Biochemist: Which surface of our target, a SWIM-type domain-containing protein from unclassified Bacteroidota, does this 71-residue minibinder cover?

Target: MSNARPNLTEAAIRERTAGGSFERGERYFENDAVQHVTVHPDDDELEAQVQGSETLPYTVTVAYTDDGSVEEAECTCPYHAGSWCKHIVAALLAHLRDARQQETSRLASLLDGMDRDQLASLVKRLAARDPRVVEWLEEERGA

Starting binder: VSPYYMYQMYYSQLSYEQRKAVRKGAKKSEAKAKKLLVLAKVIKKGDPKSKLTPARRKAAVAFLKELAKAQ

In silico complex, binder last:
């Protein structure tokens, strides 16, 4: 589940769509049309169920390359225009959101129970490893 | 009953390996009738991990062949 593809971004998804399908897929995702996402890591595939106009959901299948980009995406819906349908978009957006939520939850778990002094020490250690941390902190405080 | 509904209904009851076989046998560019016949062929072969019982498998194959003729 937490194995989101490193080369999968919203911009990459948009590049594979035409005719407003990205925006329609966003609305499907926002309206909870994606019911389930199943990852098959041994096959570099994911499957998702996306509710469309029919009673039963459509099945989206995505196959990845070794470098994490999408090799192929299919949907059982009748759309076959050569670009990705809204259901494929919705499924991939749900997958990206789930991966982000898992990372956020992992971070929250790592920070749980730390007091102010412990958090300050952690931030100092992170800044020692990557000086961009100071820049990011300045940005957040200026916001 | 919508042909897309029936396709999805049977497709969703397959095992993962059967779904892979259907996708391999039916290219995106192929006519709907061919896709229905590929699905029927995979169902007929059977798979113990499928949700389709032997009786439902037989009925699904017969129905999908008739639906493909109507396309």
């Amino acid at each position: 589940m937490s194995n989101a593809r490193p080369n999968l971004t919203e911009a990459a998804i948009r590049e594979r769509t035409a005719g407003g399908s990205f925006e329609r897929g966003e609305r499907y995702f926002e309206n909870d049309a994606v019911q389930h996402v199943t990852v098959h890591p041994d096959d570099d595939e994911l499957e998702a169920q996306v509710q469309g106009s029919e009673t039963l959901p459509y099945t989206v299948t995505v196959a990845y390359t070794d470098d994490g980009s999408v090799e192929e995406a299919e949907c059982t819906c009748p759309y076959h225009a050569g670009s990705w349908c809204k259901h494929i978009v919705a499924a991939l957006l749900a997958h990206l959101r789930d991966a982000r939520q898992q990372e956020t939850s992992r971070l929250a778990s790592l920070l749980d129970g730390m007091d102010r002094d412990q958090l300050a020490s952690l931030v100092k250690r992170l800044a020692a490893r990557d000086p961009r941390v100071v820049e990011w902190l300045e940005e957040e405080r200026g916001a | 009953v919508s042909p897309y509904y029936m396709y999805q209904m049977y497709y969703s009851q397959l095992s993962y390996e059967q779904r892979k076989a259907v996708r391999k046998g039916a290219k995106k560019s192929e006519a709907k009738a061919k896709k229905l016949l590929v699905l029927a062929k995979v169902i007929k072969k059977g798979d113990p991990k499928s949700k389709l019982t032997p009786a439902r498998r037989k009925a699904a194959v017969a129905f999908l062949k008739e639906l493909a003729k109507a396309q």

Structural biologist: It covers several strands rich in glutamate and threonine, plus neighbouring loops, mainly through its first two helices. All structures and outcomes here are computed predictions, not measurements.

Biochemist: The first round is p.Tyr11Ser. Binder Tyr11 rests against target Thr59 and Thr76. Is the variant predicted to bind worse?

Structural biologist: No, about equally, so the start remains the current lead. Ser11 makes no lasting contact, and binder Tyr4 shifts from target Pro78 to Glu54, Pro57 and Tyr58, which may compensate.

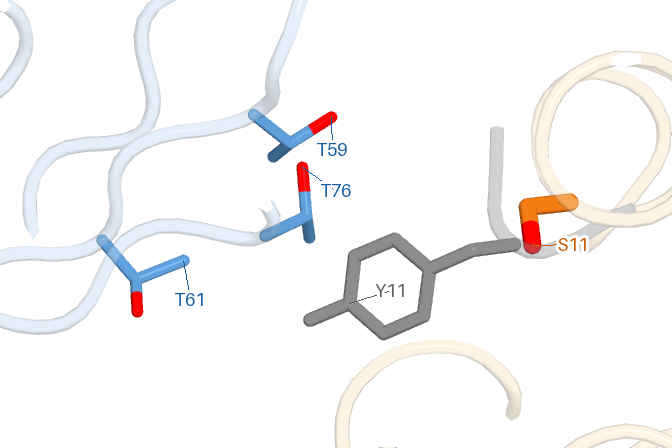
Binder p.Tyr11Ser, old side chain gray and new orange, with target Thr59, Thr61 and Thr76 in blue. These views use one predicted model apiece and draw its polar contacts as dashes; the discussion ignores those that don't recur across predictions.

Biochemist: Binder Tyr7, like Tyr11, touches target Thr76. What is the prediction for p.Tyr7His + p.Tyr11Asn?

Structural biologist: Complex formation is strongly disfavoured, with no reliable placement of the binder. Since Tyr11 can be replaced by serine, losing Tyr7 or both tyrosines may be the problem, though Asn11 could also contribute.

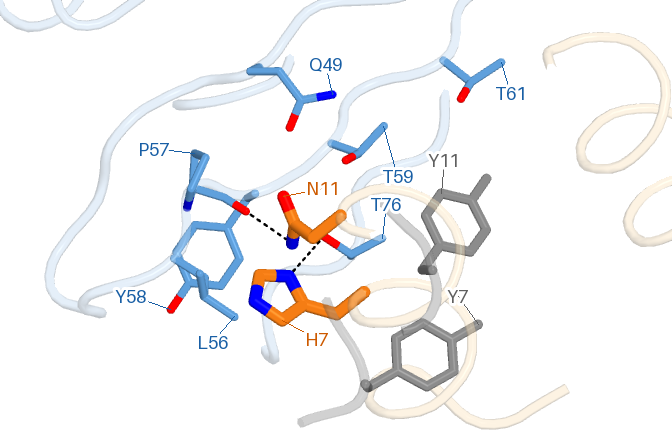
Binder p.Tyr7His + p.Tyr11Asn with target residues including Tyr58, Thr59 and Thr76.

Biochemist: Binder Lys28, in a loop, touches target Glu74 and hydrogen-bonds to the target's Ala73 backbone. Does p.Lys28Gly tighten or loosen the modelled complex?

Structural biologist: It tightens it, and this becomes the current lead. Gly28 has no persistent target contact, so contacts don't explain the gain. Glycine may let the loop bend more comfortably.

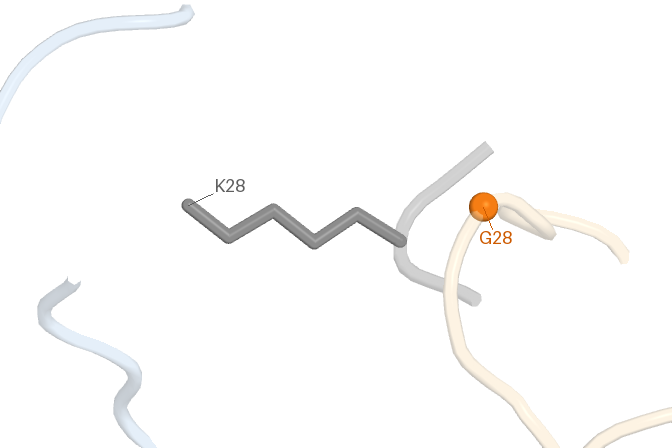
Binder p.Lys28Gly, the old binder overlaid on the new pose, with no target residue close enough to draw.

Biochemist: In helix 2, binder Arg23 forms salt bridges with target Glu45 and Glu47 and touches Thr61. Is p.Arg23Thr expected to bind worse?

Structural biologist: Yes, far worse, and no dependable pose emerges. Threonine is short and neutral, so it probably can neither reach those glutamates nor offset their charge.

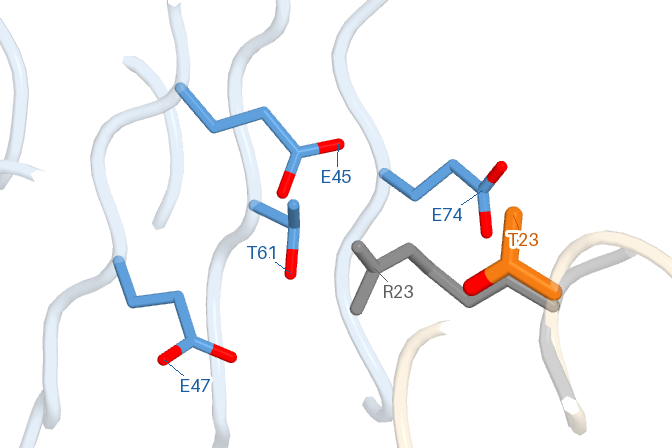
Binder p.Arg23Thr overlaid on the earlier pose, with target Glu45, Glu47, Thr61 and Glu74.

Biochemist: On the same helix, binder Tyr16 lies against target His40, Asp43 and Glu47 and hydrogen-bonds to Glu45. Predict the effect of p.Tyr16His.

Structural biologist: Complex formation is predicted to be heavily disfavoured, and the binder's position becomes uncertain. The smaller ring probably cannot combine tyrosine's packing with the reach of its hydroxyl.

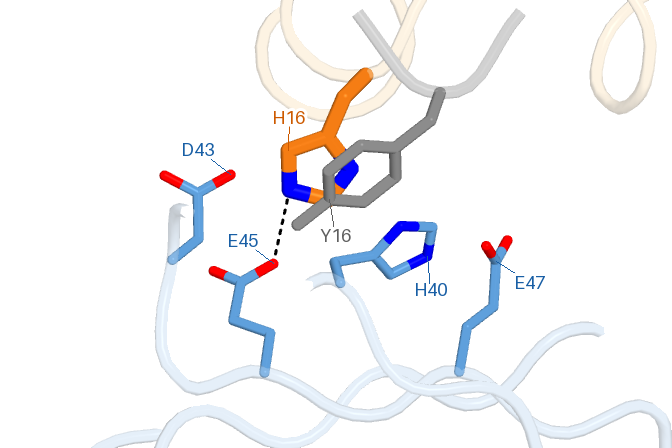
Binder p.Tyr16His with target His40, Asp43, Glu45 and Glu47.

Biochemist: Binder Gln8, in helix 1, now touches target Pro57 and Tyr58, hydrogen-bonding to Thr59, Thr76 and the Pro57 backbone. Binder Lys20 pairs with target Asp43. Does p.Gln8Asn + p.Lys20Arg tighten or loosen the computed complex?

Structural biologist: It tightens it, and both mutations join the current lead. Asn8 keeps the hydrogen bonds to target Pro57 and Thr76 and nestles against Tyr58 and Thr76. Arg20 bridges to target Asp43 and Glu45, and binder Tyr16 gains a hydrogen bond to that aspartate. The shorter amide may fit better, or arginine's broad charged group may help; this round cannot separate them.

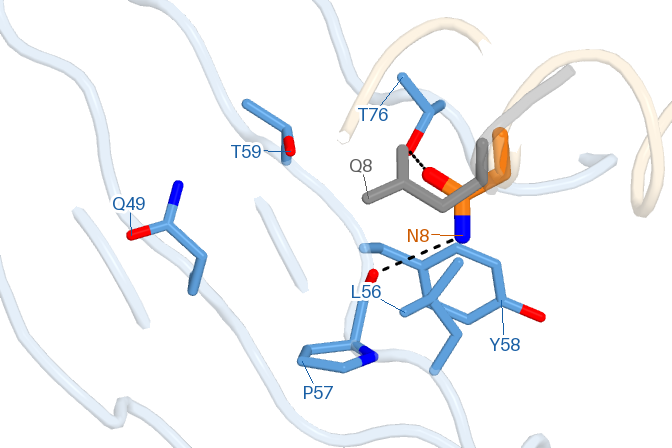
Binder p.Gln8Asn with target residues including Pro57, Tyr58, Thr59 and Thr76.

Biochemist: Binder Tyr4 sits on target Pro78 and His80, while binder Asn8 links target Pro57 and Thr76. Is p.Tyr4Trp + p.Asn8Thr predicted to bind worse?

Structural biologist: Yes, much worse. Trp4 lies along target Thr76, Cys77 and Pro78 and bonds to the backbone there, but Thr8 only grazes the target. Losing the asparagine's hydrogen bonds may outweigh anything tryptophan adds.

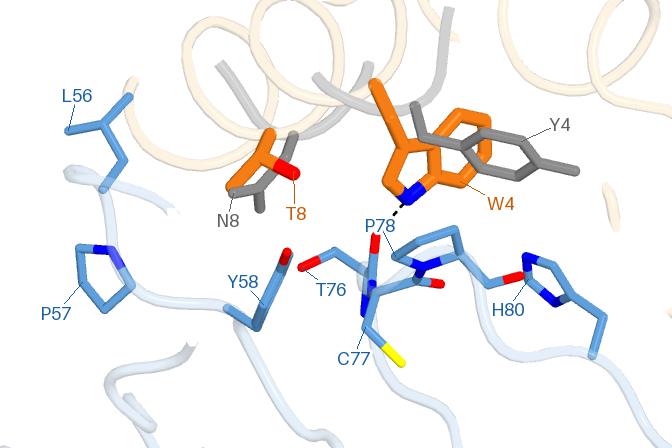
Binder p.Tyr4Trp + p.Asn8Thr with target residues including Pro57, Thr76, Cys77 and Pro78.

Biochemist: What do you predict for p.Asn8His + p.Arg20Ser, replacing that same asparagine and the arginine paired with target Asp43 and Glu45?

Structural biologist: Complex formation is strongly disfavoured in the model. His8 hydrogen-bonds to target Thr76 and the Leu56 and Pro57 backbone, while Ser20 has no stable contact. The lost salt bridges are a plausible cause, although histidine's bulk could matter too.

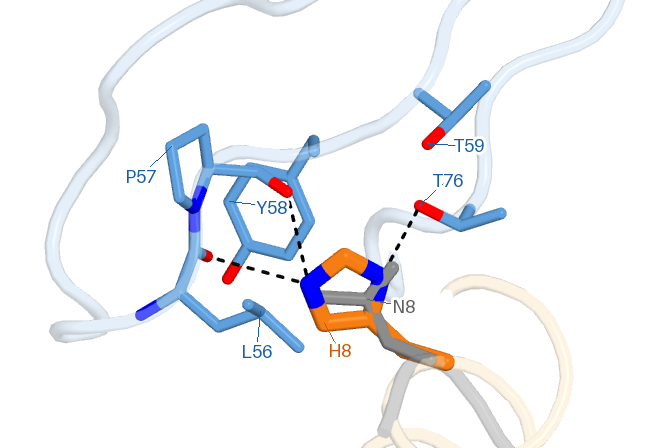
Binder p.Asn8His with target residues including Leu56, Pro57, Tyr58 and Thr76.

Biochemist: Binder Met9, in helix 1, leans on target Leu56. Does p.Met9Leu tighten or loosen the modelled complex?

Structural biologist: Neither; it is about unchanged, and Met9 stays. Leu9 also meets target Leu56, suggesting either hydrophobic side chain serves.

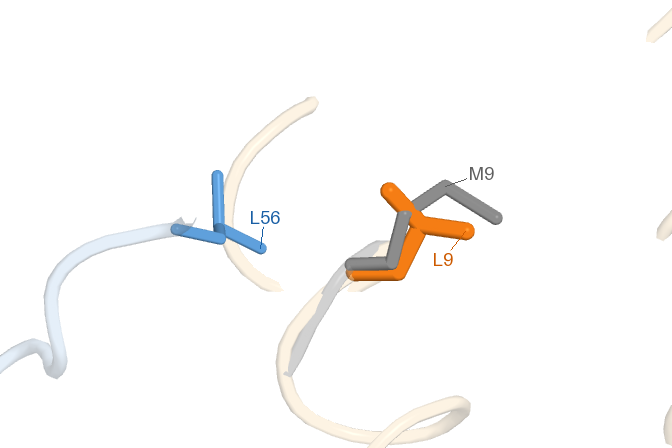
Binder p.Met9Leu with target Leu56.

Biochemist: Take p.Tyr4Trp + p.Asn8Leu, changing the ring beside target Pro78 and His80 and the amide bonded to target Pro57 and Thr76. Is predicted binding worse?

Structural biologist: Yes, far worse. Trp4 bonds to the target's Thr76 backbone, and Leu8 touches target Glu54, Leu56 and Tyr58. Binder Glu30 now meets target His80, while binder Tyr16 loses its bond to target Asp43. Leucine cannot reproduce the amide's hydrogen bonds, a likely cost, but tryptophan may share the blame.

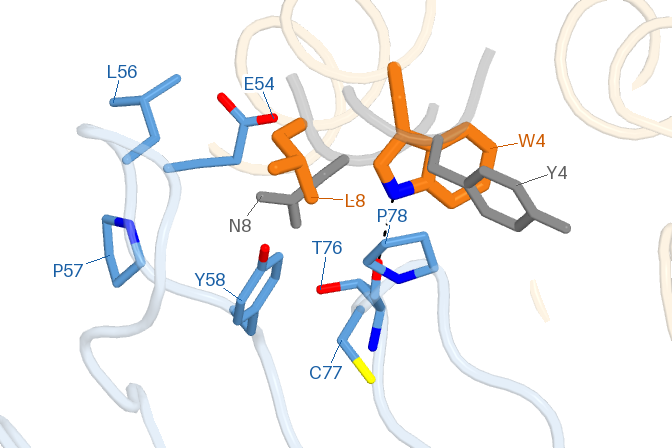
Binder p.Tyr4Trp + p.Asn8Leu with target residues including Glu54, Leu56, Tyr58 and Thr76.

Biochemist: Binder Arg19 forms a salt bridge with target Glu47, as binder Arg20 does with target Asp43 and Glu45. Predict the outcome of p.Arg19Tyr + p.Arg20His.

Structural biologist: Complex formation is predicted to be greatly disfavoured, with no trustworthy pose. Largely neutral rings presumably complement this acidic patch poorly.

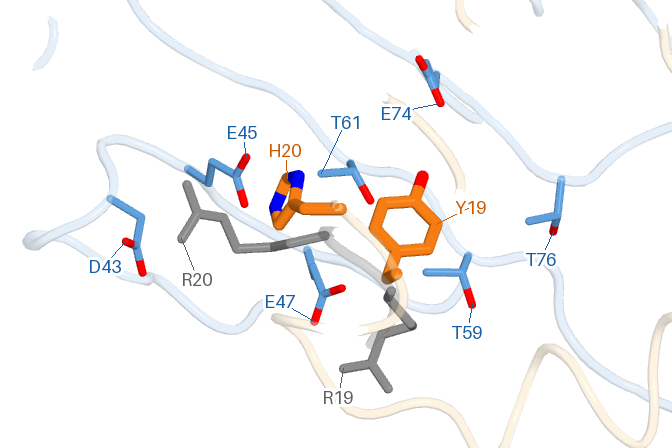
Binder p.Arg19Tyr + p.Arg20His overlaid on the earlier pose, with target residues including Asp43, Glu45 and Glu47.

Biochemist: And p.Arg19Gln alone, at that partner of target Glu47? Is the computed complex tighter or looser?

Structural biologist: Much looser. Gln19 only brushes target Glu47 and Thr59. Binder Tyr16 loses its packing against target Glu47, and binder Arg20 and Arg23 lose salt bridges to target Glu45 and Glu47, respectively. Arg19 seems to steady the surrounding network.

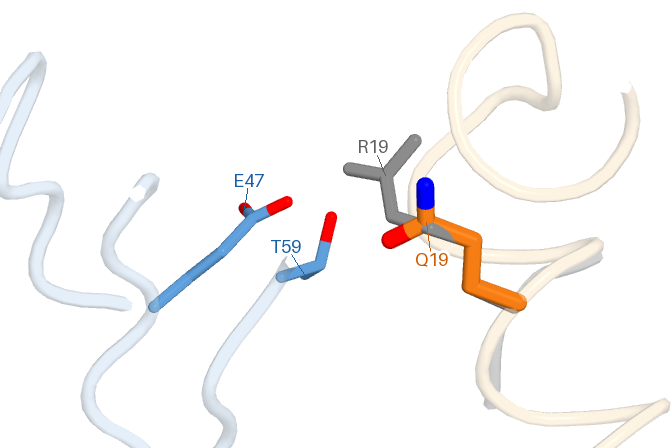
Binder p.Arg19Gln with target Glu47 and Thr59.

Biochemist: In the current lead, Tyr16 touches target His40 and Glu47 and hydrogen-bonds to Asp43 and Glu45. Is p.Tyr16Met expected to bind worse?

Structural biologist: Yes, far worse, and the binder cannot be placed with confidence. Methionine lacks both ring and hydroxyl. Together with the histidine result, this suggests the site relies on tyrosine's combination of shape and hydrogen bonding.

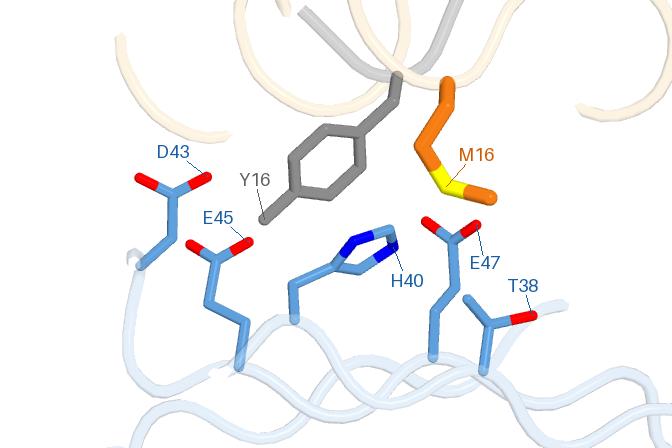
Binder p.Tyr16Met with target residues including His40, Asp43, Glu45 and Glu47.

Biochemist: Binder Arg20 pairs with target Asp43 and Glu45, whereas binder Ala62, in helix 4, has no regular target contact. What is predicted for p.Arg20Lys + p.Ala62Lys?

Structural biologist: Complex formation is essentially unaffected, and neither mutation is kept. Lys20 bridges only to target Asp43, binder Tyr16 loses its bond to that aspartate, and Lys62 finds no steady partner. A positive charge at position 20 may suffice.

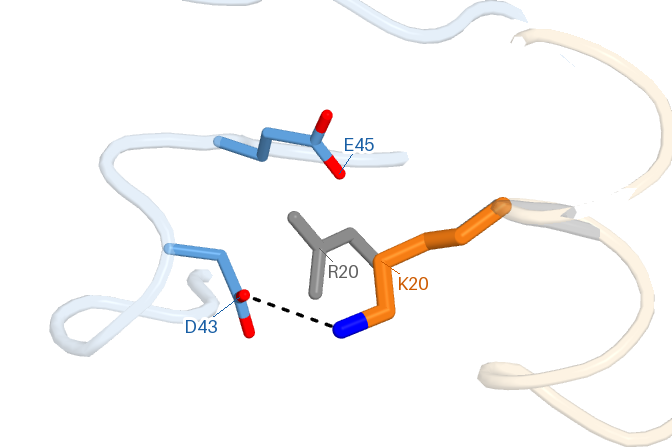
Binder p.Arg20Lys with target Asp43 and Glu45.

Biochemist: Back to binder Asn8 and its bonds to target Pro57 and Thr76. Does p.Asn8Thr alone tighten or loosen the modelled complex?

Structural biologist: It loosens it greatly. Thr8 touches target Leu56 and Thr76 and bonds to the latter's backbone, but the Pro57 bond is gone. Short, branched threonine probably cannot span the gap between these target loops.

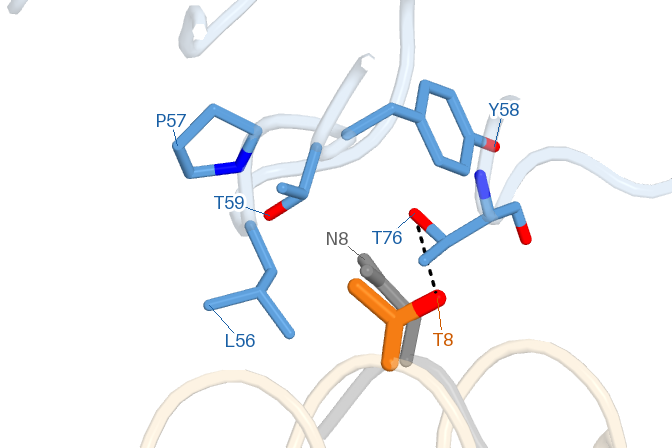
Binder p.Asn8Thr with target residues including Leu56, Pro57 and Thr76.

Biochemist: Binder Lys32, in helix 3, makes no sustained target contact. Is p.Lys32Ile predicted to bind worse?

Structural biologist: No, better, and it becomes the current lead. Ile32 makes no sustained contact either, but the binder's Gly28 backbone gains a hydrogen bond to target Glu74, while binder Arg20 loses its bridge to target Glu45. The benefit looks indirect, perhaps through positioning of the nearby binder loop.

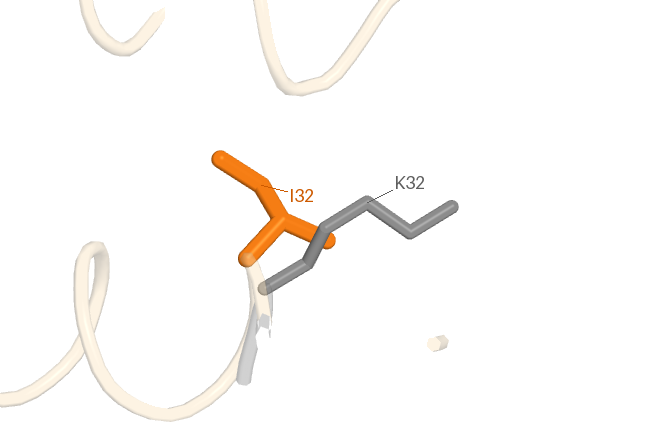
Binder p.Lys32Ile, with no target residue near enough to draw.

Biochemist: Binder Asn8 still links target Pro57 and Thr76, and binder Tyr16 engages target His40, Asp43, Glu45 and Glu47. Predict the effect of p.Asn8Ser + p.Tyr16Arg.

Structural biologist: Complex formation is predicted to be strongly disfavoured. The binder sits differently, with Ser8 hydrogen-bonding to target Glu74 and His80, and Arg16 bonding to target His40 and touching Glu45. Replacing both apparent anchors probably undoes the original fit, despite the added positive charge.

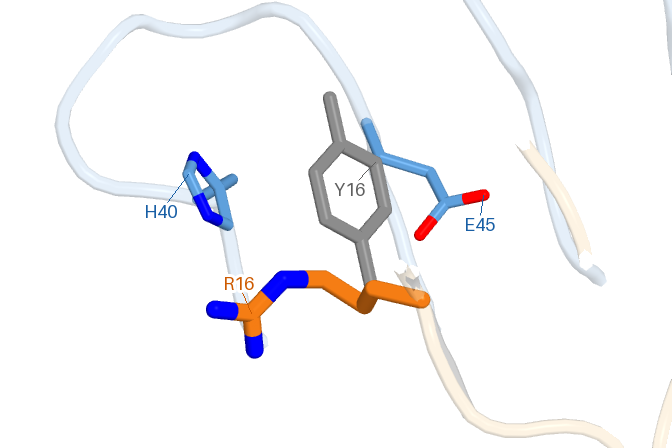
Binder p.Tyr16Arg, the old binder overlaid on the new pose, with target His40 and Glu45.

Biochemist: Binder Glu17, in helix 2, lies near target Asp43, which is also negative. Does p.Glu17Arg tighten or loosen the computed complex?

Structural biologist: It loosens it. Arg17 finds no lasting partner, and binder Gly28 loses its bond to target Glu74. Removing a like-charge pair ought to help, and the local contacts don't explain why it fails to.

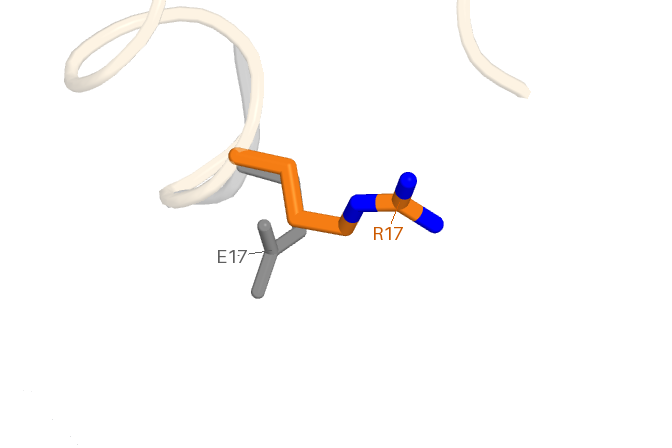
Binder p.Glu17Arg, with no target residue close enough to show.

Biochemist: Binder Arg20 now pairs only with target Asp43. Is p.Arg20Lys alone expected to bind worse?

Structural biologist: No, about equally, so Arg20 stays. Lys20 preserves the salt bridge, although binder Tyr16 loses its bond to target Asp43 and binder Glu17 no longer sits near it. Either positive residue seems adequate, which points to Asn8 as the likelier source of the gain from p.Gln8Asn + p.Lys20Arg.

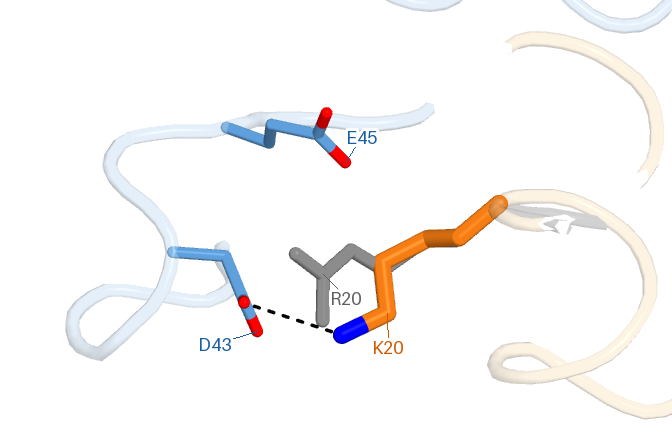
Binder p.Arg20Lys beside target Asp43 and Glu45.

Biochemist: Which design is best overall?

Structural biologist: The one carrying p.Gln8Asn + p.Lys20Arg + p.Lys28Gly + p.Lys32Ile. It is predicted to bind far better than the start, with a confidently modelled interface.

Final binder: VSPYYMYNMYYSQLSYEQRRAVRKGAKGSEAIAKKLLVLAKVIKKGDPKSKLTPARRKAAVAFLKELAKAQ

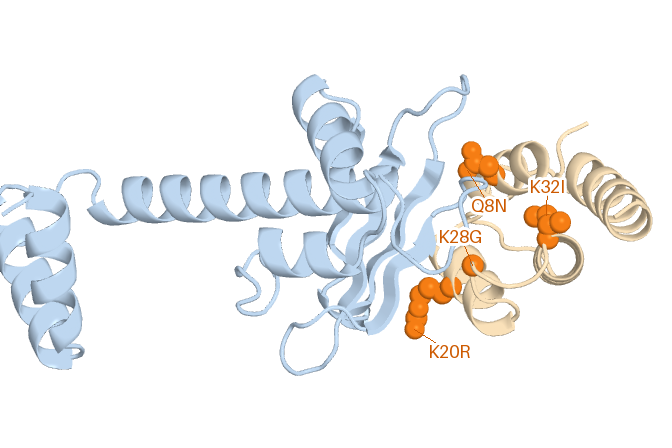
The whole final complex, target pale blue and binder pale orange, with side chains that differ from the start as orange spheres.

Biochemist: So what does this target want from a binder?

Structural biologist: The predictions favour positive side chains on helix 2 facing target Asp43, Glu45 and Glu47: arginine at binder positions 19 and 23, and arginine or lysine at 20. Beside them, binder Tyr16 supplies both ring packing and a hydrogen-bonding hydroxyl.

On helix 1, they favour an amide at position 8, preferably asparagine, linking the target's Pro57 backbone to Thr76. Binder position 9 accepts methionine or leucine, and 11 tolerates serine. Binder Tyr4 and Tyr7 seem worth keeping, though neither is changed alone. Binder Gly28 and Ile32 help, probably through the shape of the loop.

They argue against short or neutral replacements for the salt-bridging residues, against replacing Tyr16, and against giving up the amide at 8. Nor do they reward positive charge everywhere, as p.Glu17Arg shows: they favour it where the side chain can pair with a target carboxylate.